Side-chain replacements in a nanobody against an HPt domain-containing protein

The site on this target, an HPt domain-containing protein from Gammaproteobacteria, is a largely helical surface where nonpolar side chains lie among acidic and basic ones. A binder has to cover the nonpolar atoms while leaving nearby charges either paired or exposed to water. All structures and binding outcomes described here are computed, and none comes from an assay.

Target sequence: MEAINIQFSVLQERYRNTMPEKRVVLEHAWELMCSDLKNPAGLKELFPLVHRLAGSASSYGFEHLGDAALRVHDILDRHRVRGGQLEPADVAALVHELKPQMEQLIQALALETDR

Starting nanobody (VHH): QVQLVESGGGLVQAGGSLRLSCAASGIIFSFSVMGWYRQAPGKERELVAGIGRSGRPLYYADSVKGRFTISRDNAKNTVYLQMNSLKPEDTAVYYCAALLAGEDFTKYWGQGTQVTVSS

Structure prediction before any mutation:
């Protein structure tokens, strides 16, 4: 039990050490989405990052981060981001809906990198 | 082929300043997220600062906030790290990196430049 808990703590710390890079890339993708609604590059970058965070963070014990990623993922899923291209007006609506949840996700990443 | 060439390292007294430069070639610099990493002896490489394509700083490690400033000049394909109020704890090899966004999350590294801060 003690040795298993030590091994998990090592895995958690290695996962935490990847969060500054995830934060930088996530914020960059979000910046692209907000700055150029006609450019699909931001959305194409954002979705895989959010999907991986939503799928992995809770498994490493980062429940708050995982929940924040899931909230963003659910919005992206409702707009069918995985399945197609969005028109600029639809991207604008998506950006508006995403903004408070993206701020929370970025905040959750910052909390883990500042510890 | 991607090339990142760091310069500006050296020996400096505590409280001093250095400016690191990283010249990039072989990538579309204006689309890349750029970062400065450092690695002290016996430690893992850590991200110190990151900057988006617009020139907006996106990240600073807590240990360098208020002392280090990342910037970029897209016309010169160069990223900079201005390091002020240097401490012995800042002694490390500093690496420039290009982070190519996308599914694969790819990093390209320079060879590094040594920064040594004496007390």

Numbering is sequential along each chain and follows no antibody scheme. Each replacement is made in the binder and compared with the running best, initially the starting nanobody.

Trial 1. Introduced into CDR3, K107->H is a predicted setback for binding. Binder K107 forms a salt bridge with target E21, whereas the histidine variant cannot be placed reliably on the target. Histidine is shorter and mostly uncharged, so loss of the ion pair is the likely cause. K107 stays.

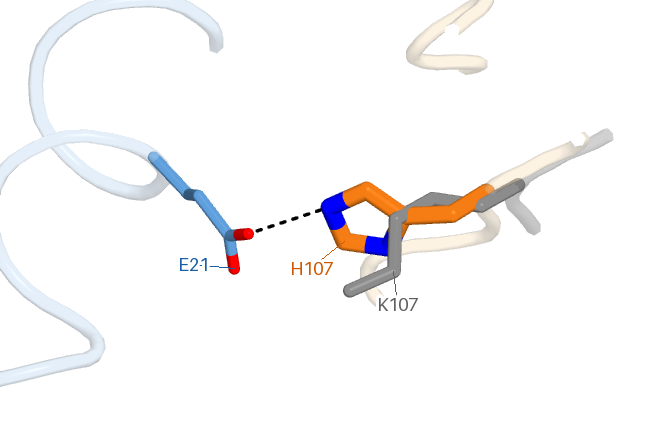
K107->H beside target E21, with the old side chain in gray, the new one in orange and the target residue in blue. In every panel, a dashed line is a polar contact in that particular model; the text goes by what most predictions agree on, which may be fewer bonds.

Trial 2. The F31->Y variant is assessed next, and its predicted binding is on par with that of the running best. This CDR1 residue only grazes target H28, and tyrosine adds an equally faint contact with target N39. The extra hydroxyl appears to contribute little, and F31 is retained.

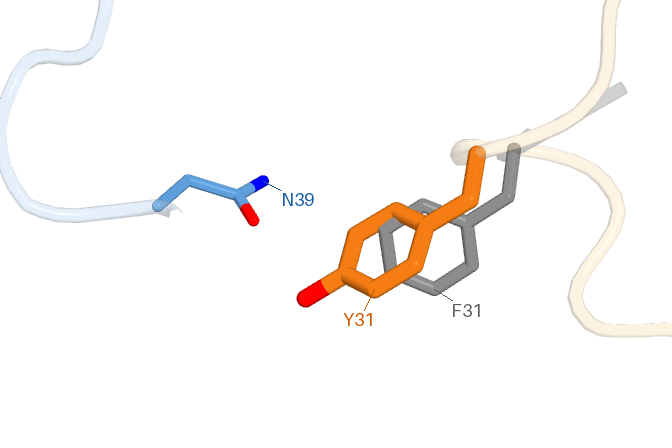
F31->Y near target N39.

Trial 3. For Y59->D, the prediction is no real difference in affinity. In CDR2, Y59 rests against target P20, R23 and V24. With aspartate the binder adopts a different pose, in which D59 pairs with target R82. The similar outcome therefore does not show that aspartate suits the original site. Y59 is kept.

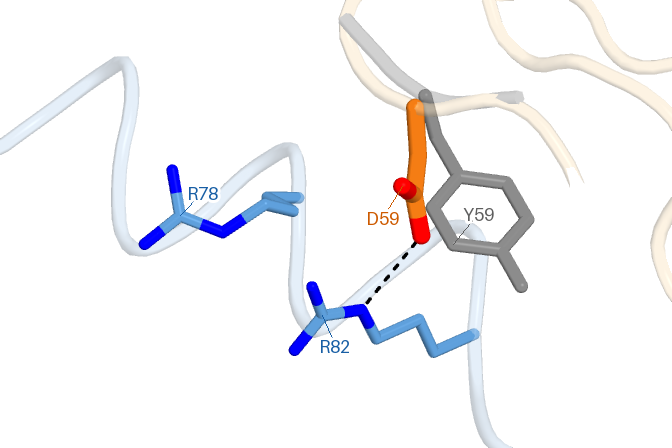
Y59->D with target R78 and R82, the old binder superimposed on the new pose.

Trial 4. In CDR1, V33->P is predicted to make the nanobody bind better. Proline lies against target H28, as valine does. Elsewhere, binder L99 gains contact with target V24, and binder F105 loses contact with target E21. The constrained proline backbone may adjust how the loops sit on the helix. P33 is carried forward.

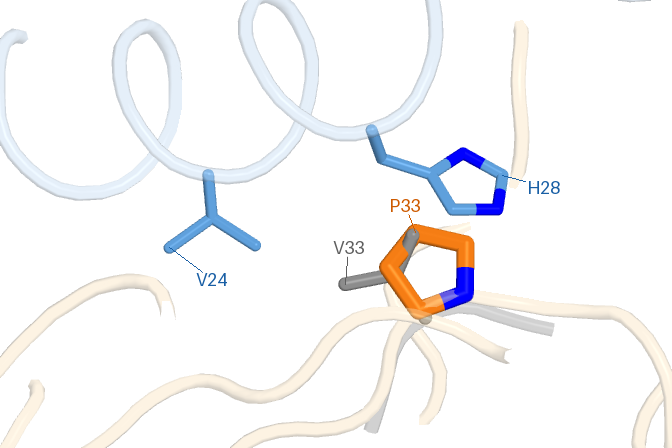
V33->P with target V24 and H28.

Trial 5. Once E103->D is introduced, the modelled binder is neither tighter nor weaker. In CDR3, E103 meets target R52 through packing and a backbone hydrogen bond, and the shorter aspartate forms a salt bridge with it instead. The two ways of engaging this arginine seem about equivalent. E103 remains.

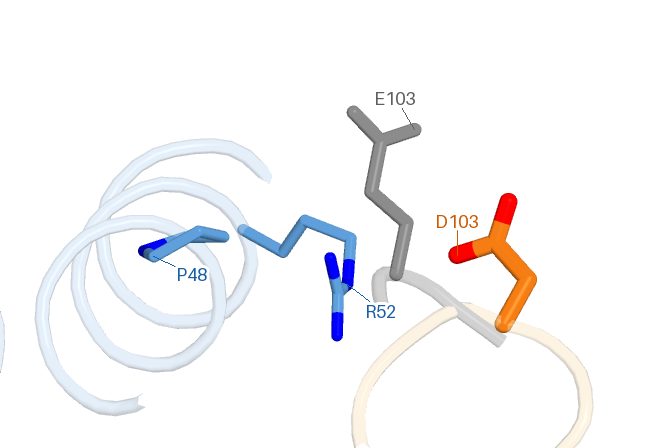
E103->D beside target P48 and R52.

Trial 6. Carrying P33->Q, the binder is predicted to bind far worse than the running best. The proline that sits against target H28 is removed, and no dependable binding arrangement emerges. A position that accepts valine and proline probably needs a compact nonpolar group, and glutamine is long and polar. P33 stays.

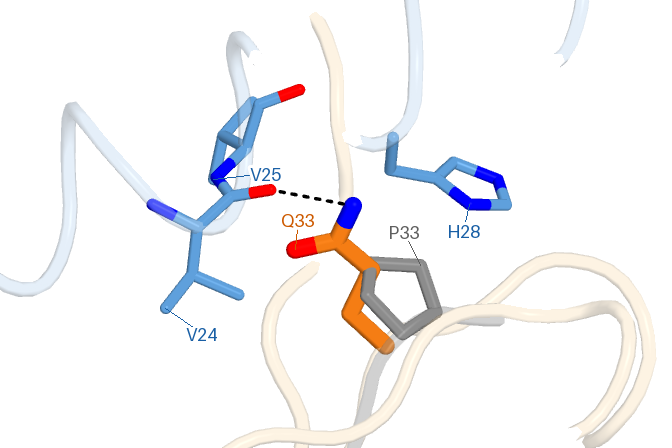
P33->Q with target V24, V25 and H28.

Trial 7. Made in CDR3, L99->G is a large setback for predicted binding. Leucine covers target V24, and without it the binder's placement becomes uncertain. Glycine removes the hydrophobic side chain and loosens the backbone, either of which could account for the loss. L99 is retained.

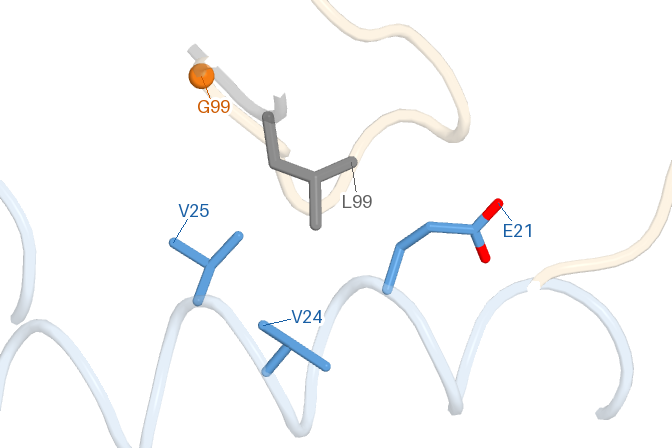
L99->G facing target E21, V24 and V25.

Trial 8. For the G50->N variant, computed binding is much weaker than that of the running best. G50 of CDR2 lies just within reach of target V24, and the asparagine variant yields no well-defined complex. There may be too little room here for a side chain, so glycine is kept.

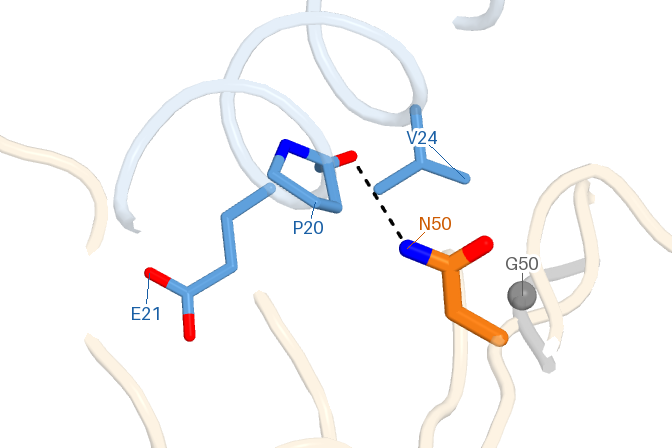
G50->N near target P20, E21 and V24.

Trial 9. The forecast for G50->I is a large loss in affinity. Isoleucine should be a chemical match for target V24, which glycine only skims, yet the binder again lacks a reliable placement. That both a polar and a nonpolar residue fare badly points to size or backbone geometry as the constraint. G50 stays.

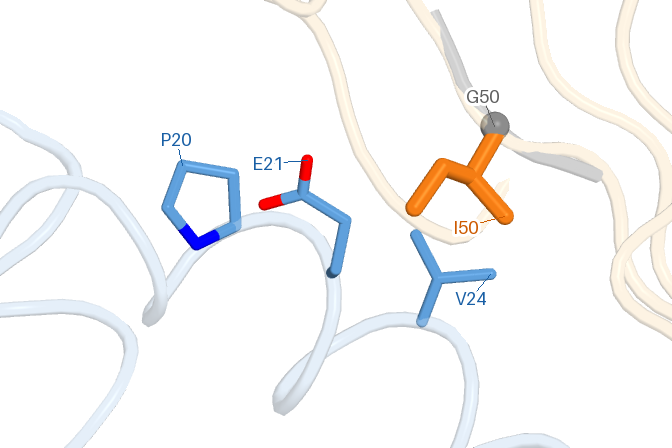
G50->I with target P20, E21 and V24, the variant superimposed on the earlier design's pose.

Trial 10. With L99->M, the nanobody is expected to bind no differently. Methionine keeps the CDR3 contact with target V24 and also reaches target E21. Set beside the glycine result, this suggests that nonpolar bulk matters here more than exact shape. The running best keeps L99.

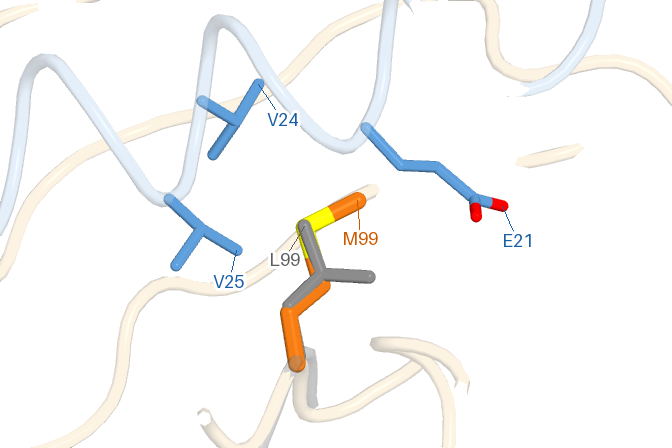
L99->M facing target E21, V24 and V25.

Trial 11. Once G52->Y is introduced, the nanobody becomes a far weaker binder in the prediction. Binder G52, in CDR2, brushes target H28 and E31, while the tyrosine variant has no trustworthy pose. A large ring plausibly crowds the helix or distorts the loop. The replacement is dropped.

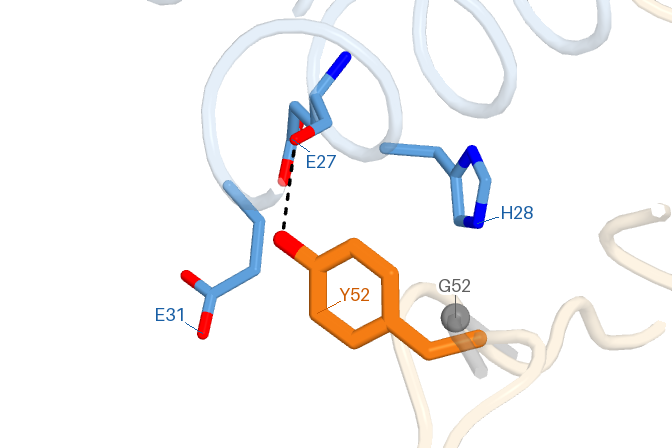
G52->Y near target E27, H28 and E31.

Trial 12. Carrying L58->F, the binder is expected to bind much worse than the running best. L58 of CDR2 lies across target V24, E27 and H28, but with phenylalanine the complex cannot be modelled with confidence. Both residues are hydrophobic, so the larger, rigid ring is the probable obstacle. It is not adopted.

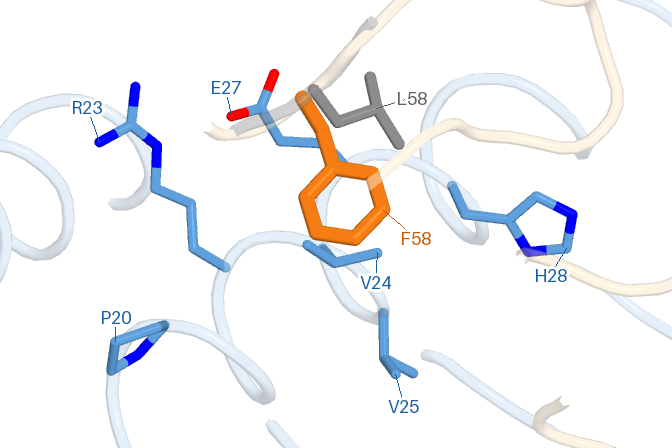
L58->F with target residues including V24, E27 and H28, the variant superimposed on the earlier design's pose.

Trial 13. At the same position, L58->I is a predicted improvement for binding. Isoleucine keeps target V24 and E27, trades packing against target H28 for R23, and forms a backbone hydrogen bond with R23. Binder R53 gains a backbone hydrogen bond to target H28, although binder Y59 loses target R23 and V24, and binder F105 loses target K22. Branching nearer the backbone may seat CDR2 better along the helix. I58 is carried forward.

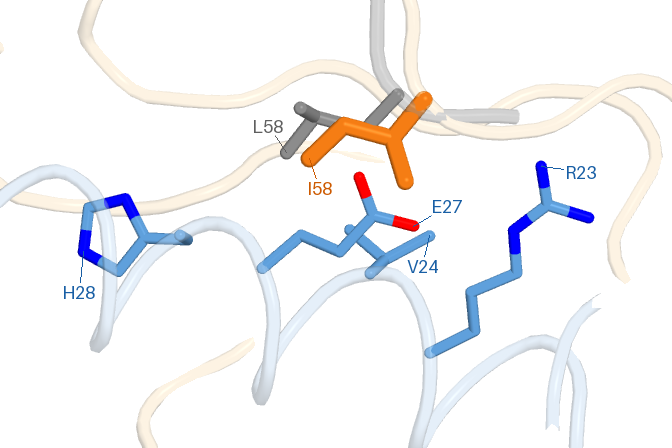
L58->I against target R23, V24, E27 and H28.

Trial 14. When the R53->S variant is assessed, its modelled binding is far weaker than that of the running best. Serine preserves the backbone hydrogen bond to target H28 but lacks arginine's packing against target H28 and L32. Other CDR2 contacts shift: binder P57 meets target E27 and H28, while binder R56 loses its salt bridge to E27. Arginine's length appears to help position the loop, and R53 stays.

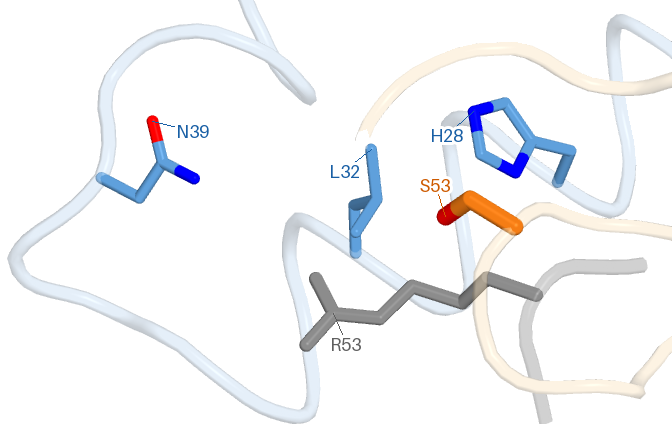
R53->S with target H28, L32 and N39.

Trial 15. For E103->L, the expectation is a large loss in affinity. In the running best, E103 makes only marginal contact with target R52, and the leucine variant gives no reliable complex. So faint a contact does not explain the size of the loss, though the tolerance of aspartate suggests that negative charge matters. E103 is kept.

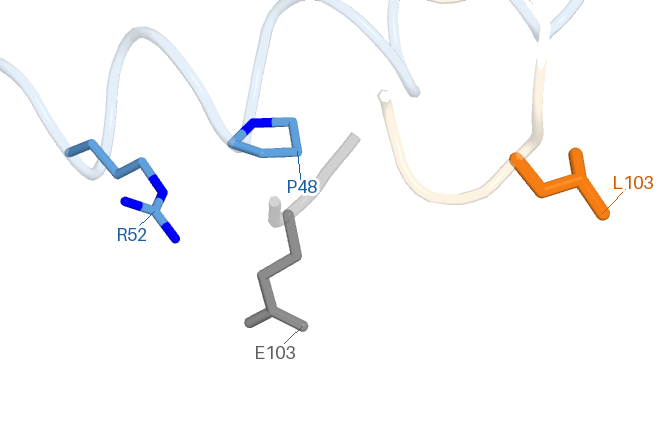
E103->L with target P48 and R52, the variant superimposed on the earlier design's pose.

Trial 16. In CDR2, R56->H is computed to make the nanobody bind far worse. Arginine forms salt bridges with target E27 and E31, whereas histidine scarcely reaches E31. Binder I58 also loses its packing against target R23 and V24. This acidic pair seems to call for a long, positively charged partner, and R56 is retained.

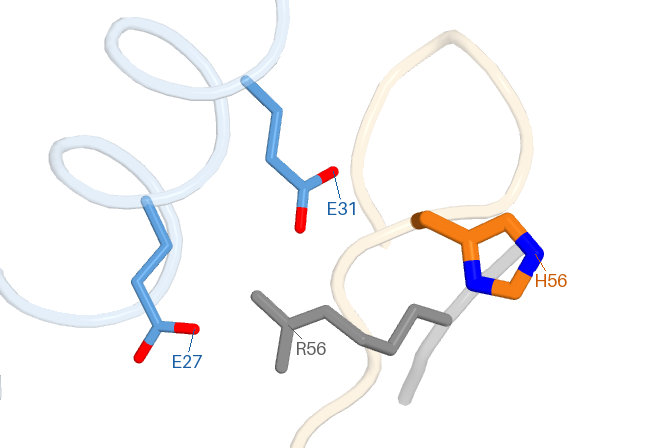
R56->H beside target E27 and E31.

Trial 17. Once F105->I is introduced, the nanobody is predicted to become a tighter binder. In CDR3, phenylalanine rests on target V25, while isoleucine fits among target E21, K22, V25 and L49. Binder Y59, L99 and E103 gain packing against target R23, V25 and R52, respectively. Binder Y37 loses packing against target E21, and binder R53 its hydrogen bond to target H28. The smaller, branched side chain probably lets the loop settle closer. I105 is carried forward.

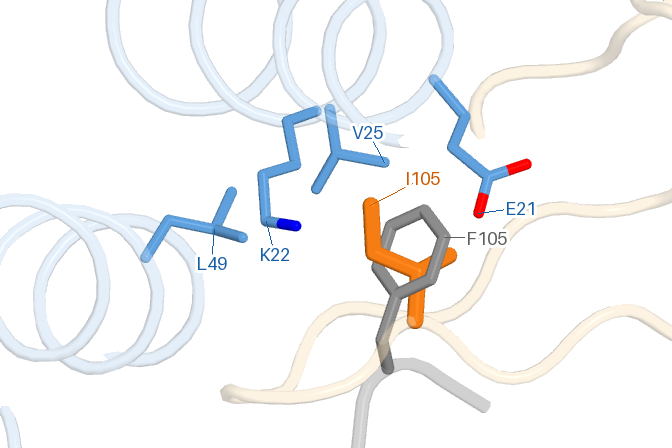
F105->I among target E21, K22, V25 and L49.

Trial 18. Carrying G52->S, the binder is predicted to bind like the running best. Glycine here lightly touches target H28, and serine forms a hydrogen bond with target E31. Unlike tyrosine, a small side chain seems to fit, but the new bond may only repay the cost of displacing water. G52 remains.

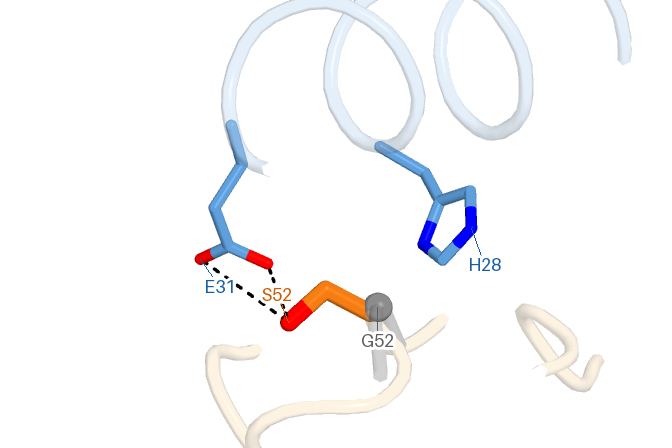
G52->S near target H28 and E31.

Trial 19. Introduced into CDR3, G102->E is a setback for computed binding. Glycine skims target P48 and L49, and glutamate only P48. Neighboring binder E103 exchanges packing against target R52 for a backbone hydrogen bond. These small changes leave the cause unclear, although the loop may need glycine's flexibility. G102 stays.

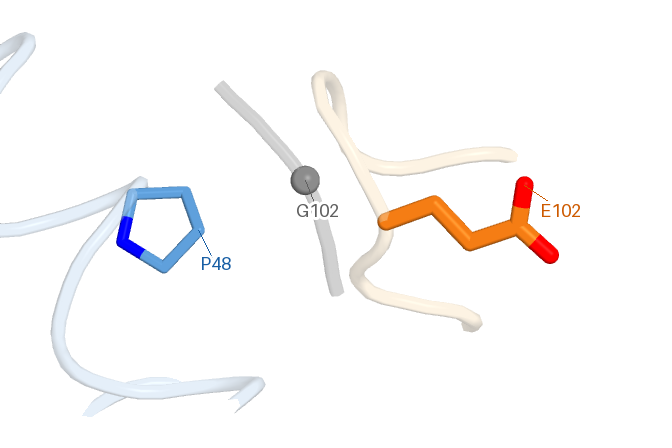
G102->E near target P48.

The best design overall carries V33->P/L58->I/F105->I. It is predicted to bind far better than the starting nanobody, and its interface is modelled with confidence.

Final sequence: QVQLVESGGGLVQAGGSLRLSCAASGIIFSFSPMGWYRQAPGKERELVAGIGRSGRPIYYADSVKGRFTISRDNAKNTVYLQMNSLKPEDTAVYYCAALLAGEDITKYWGQGTQVTVSS

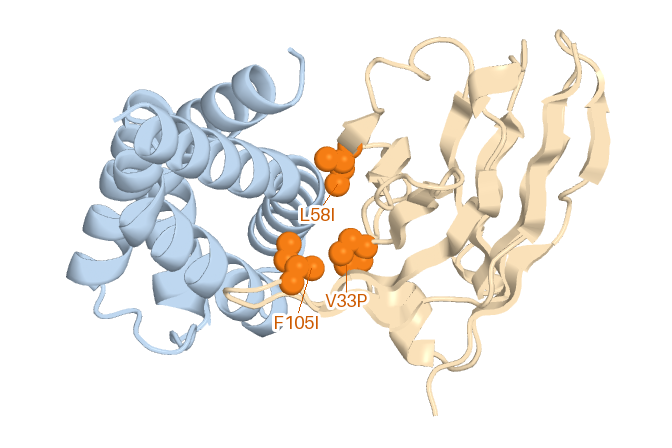
The final complex, with the target in pale blue, the binder in pale orange and the side chains changed by V33->P/L58->I/F105->I as orange spheres.

The predictions favor a binder that covers the target's helical face with closely fitting aliphatic side chains. Binder P33 lies on target H28, I58 spans target R23, V24, E27 and H28, and I105 reaches target E21, K22, V25 and L49. Binder position 99 needs nonpolar bulk over target V24, which either leucine or methionine supplies. Each predicted gain comes from reshaping a residue that is already nonpolar.

Around this center, the predictions favor complementary charges: binder K107 for target E21, binder R56 for target E27 and E31, and an acid at binder position 103 near target R52. They also favor the long side chain of binder R53 against target H28.

On the binder, they argue against histidine at 56 or 107, glutamine at 33, leucine at 103, aromatic rings at 52, 58 or 105, and stripping back the side chains at 53 or 99. Glycine is the preferred choice among those tried at 50 and 102, and position 52 is best kept small, even though these glycines make little direct contact with the target.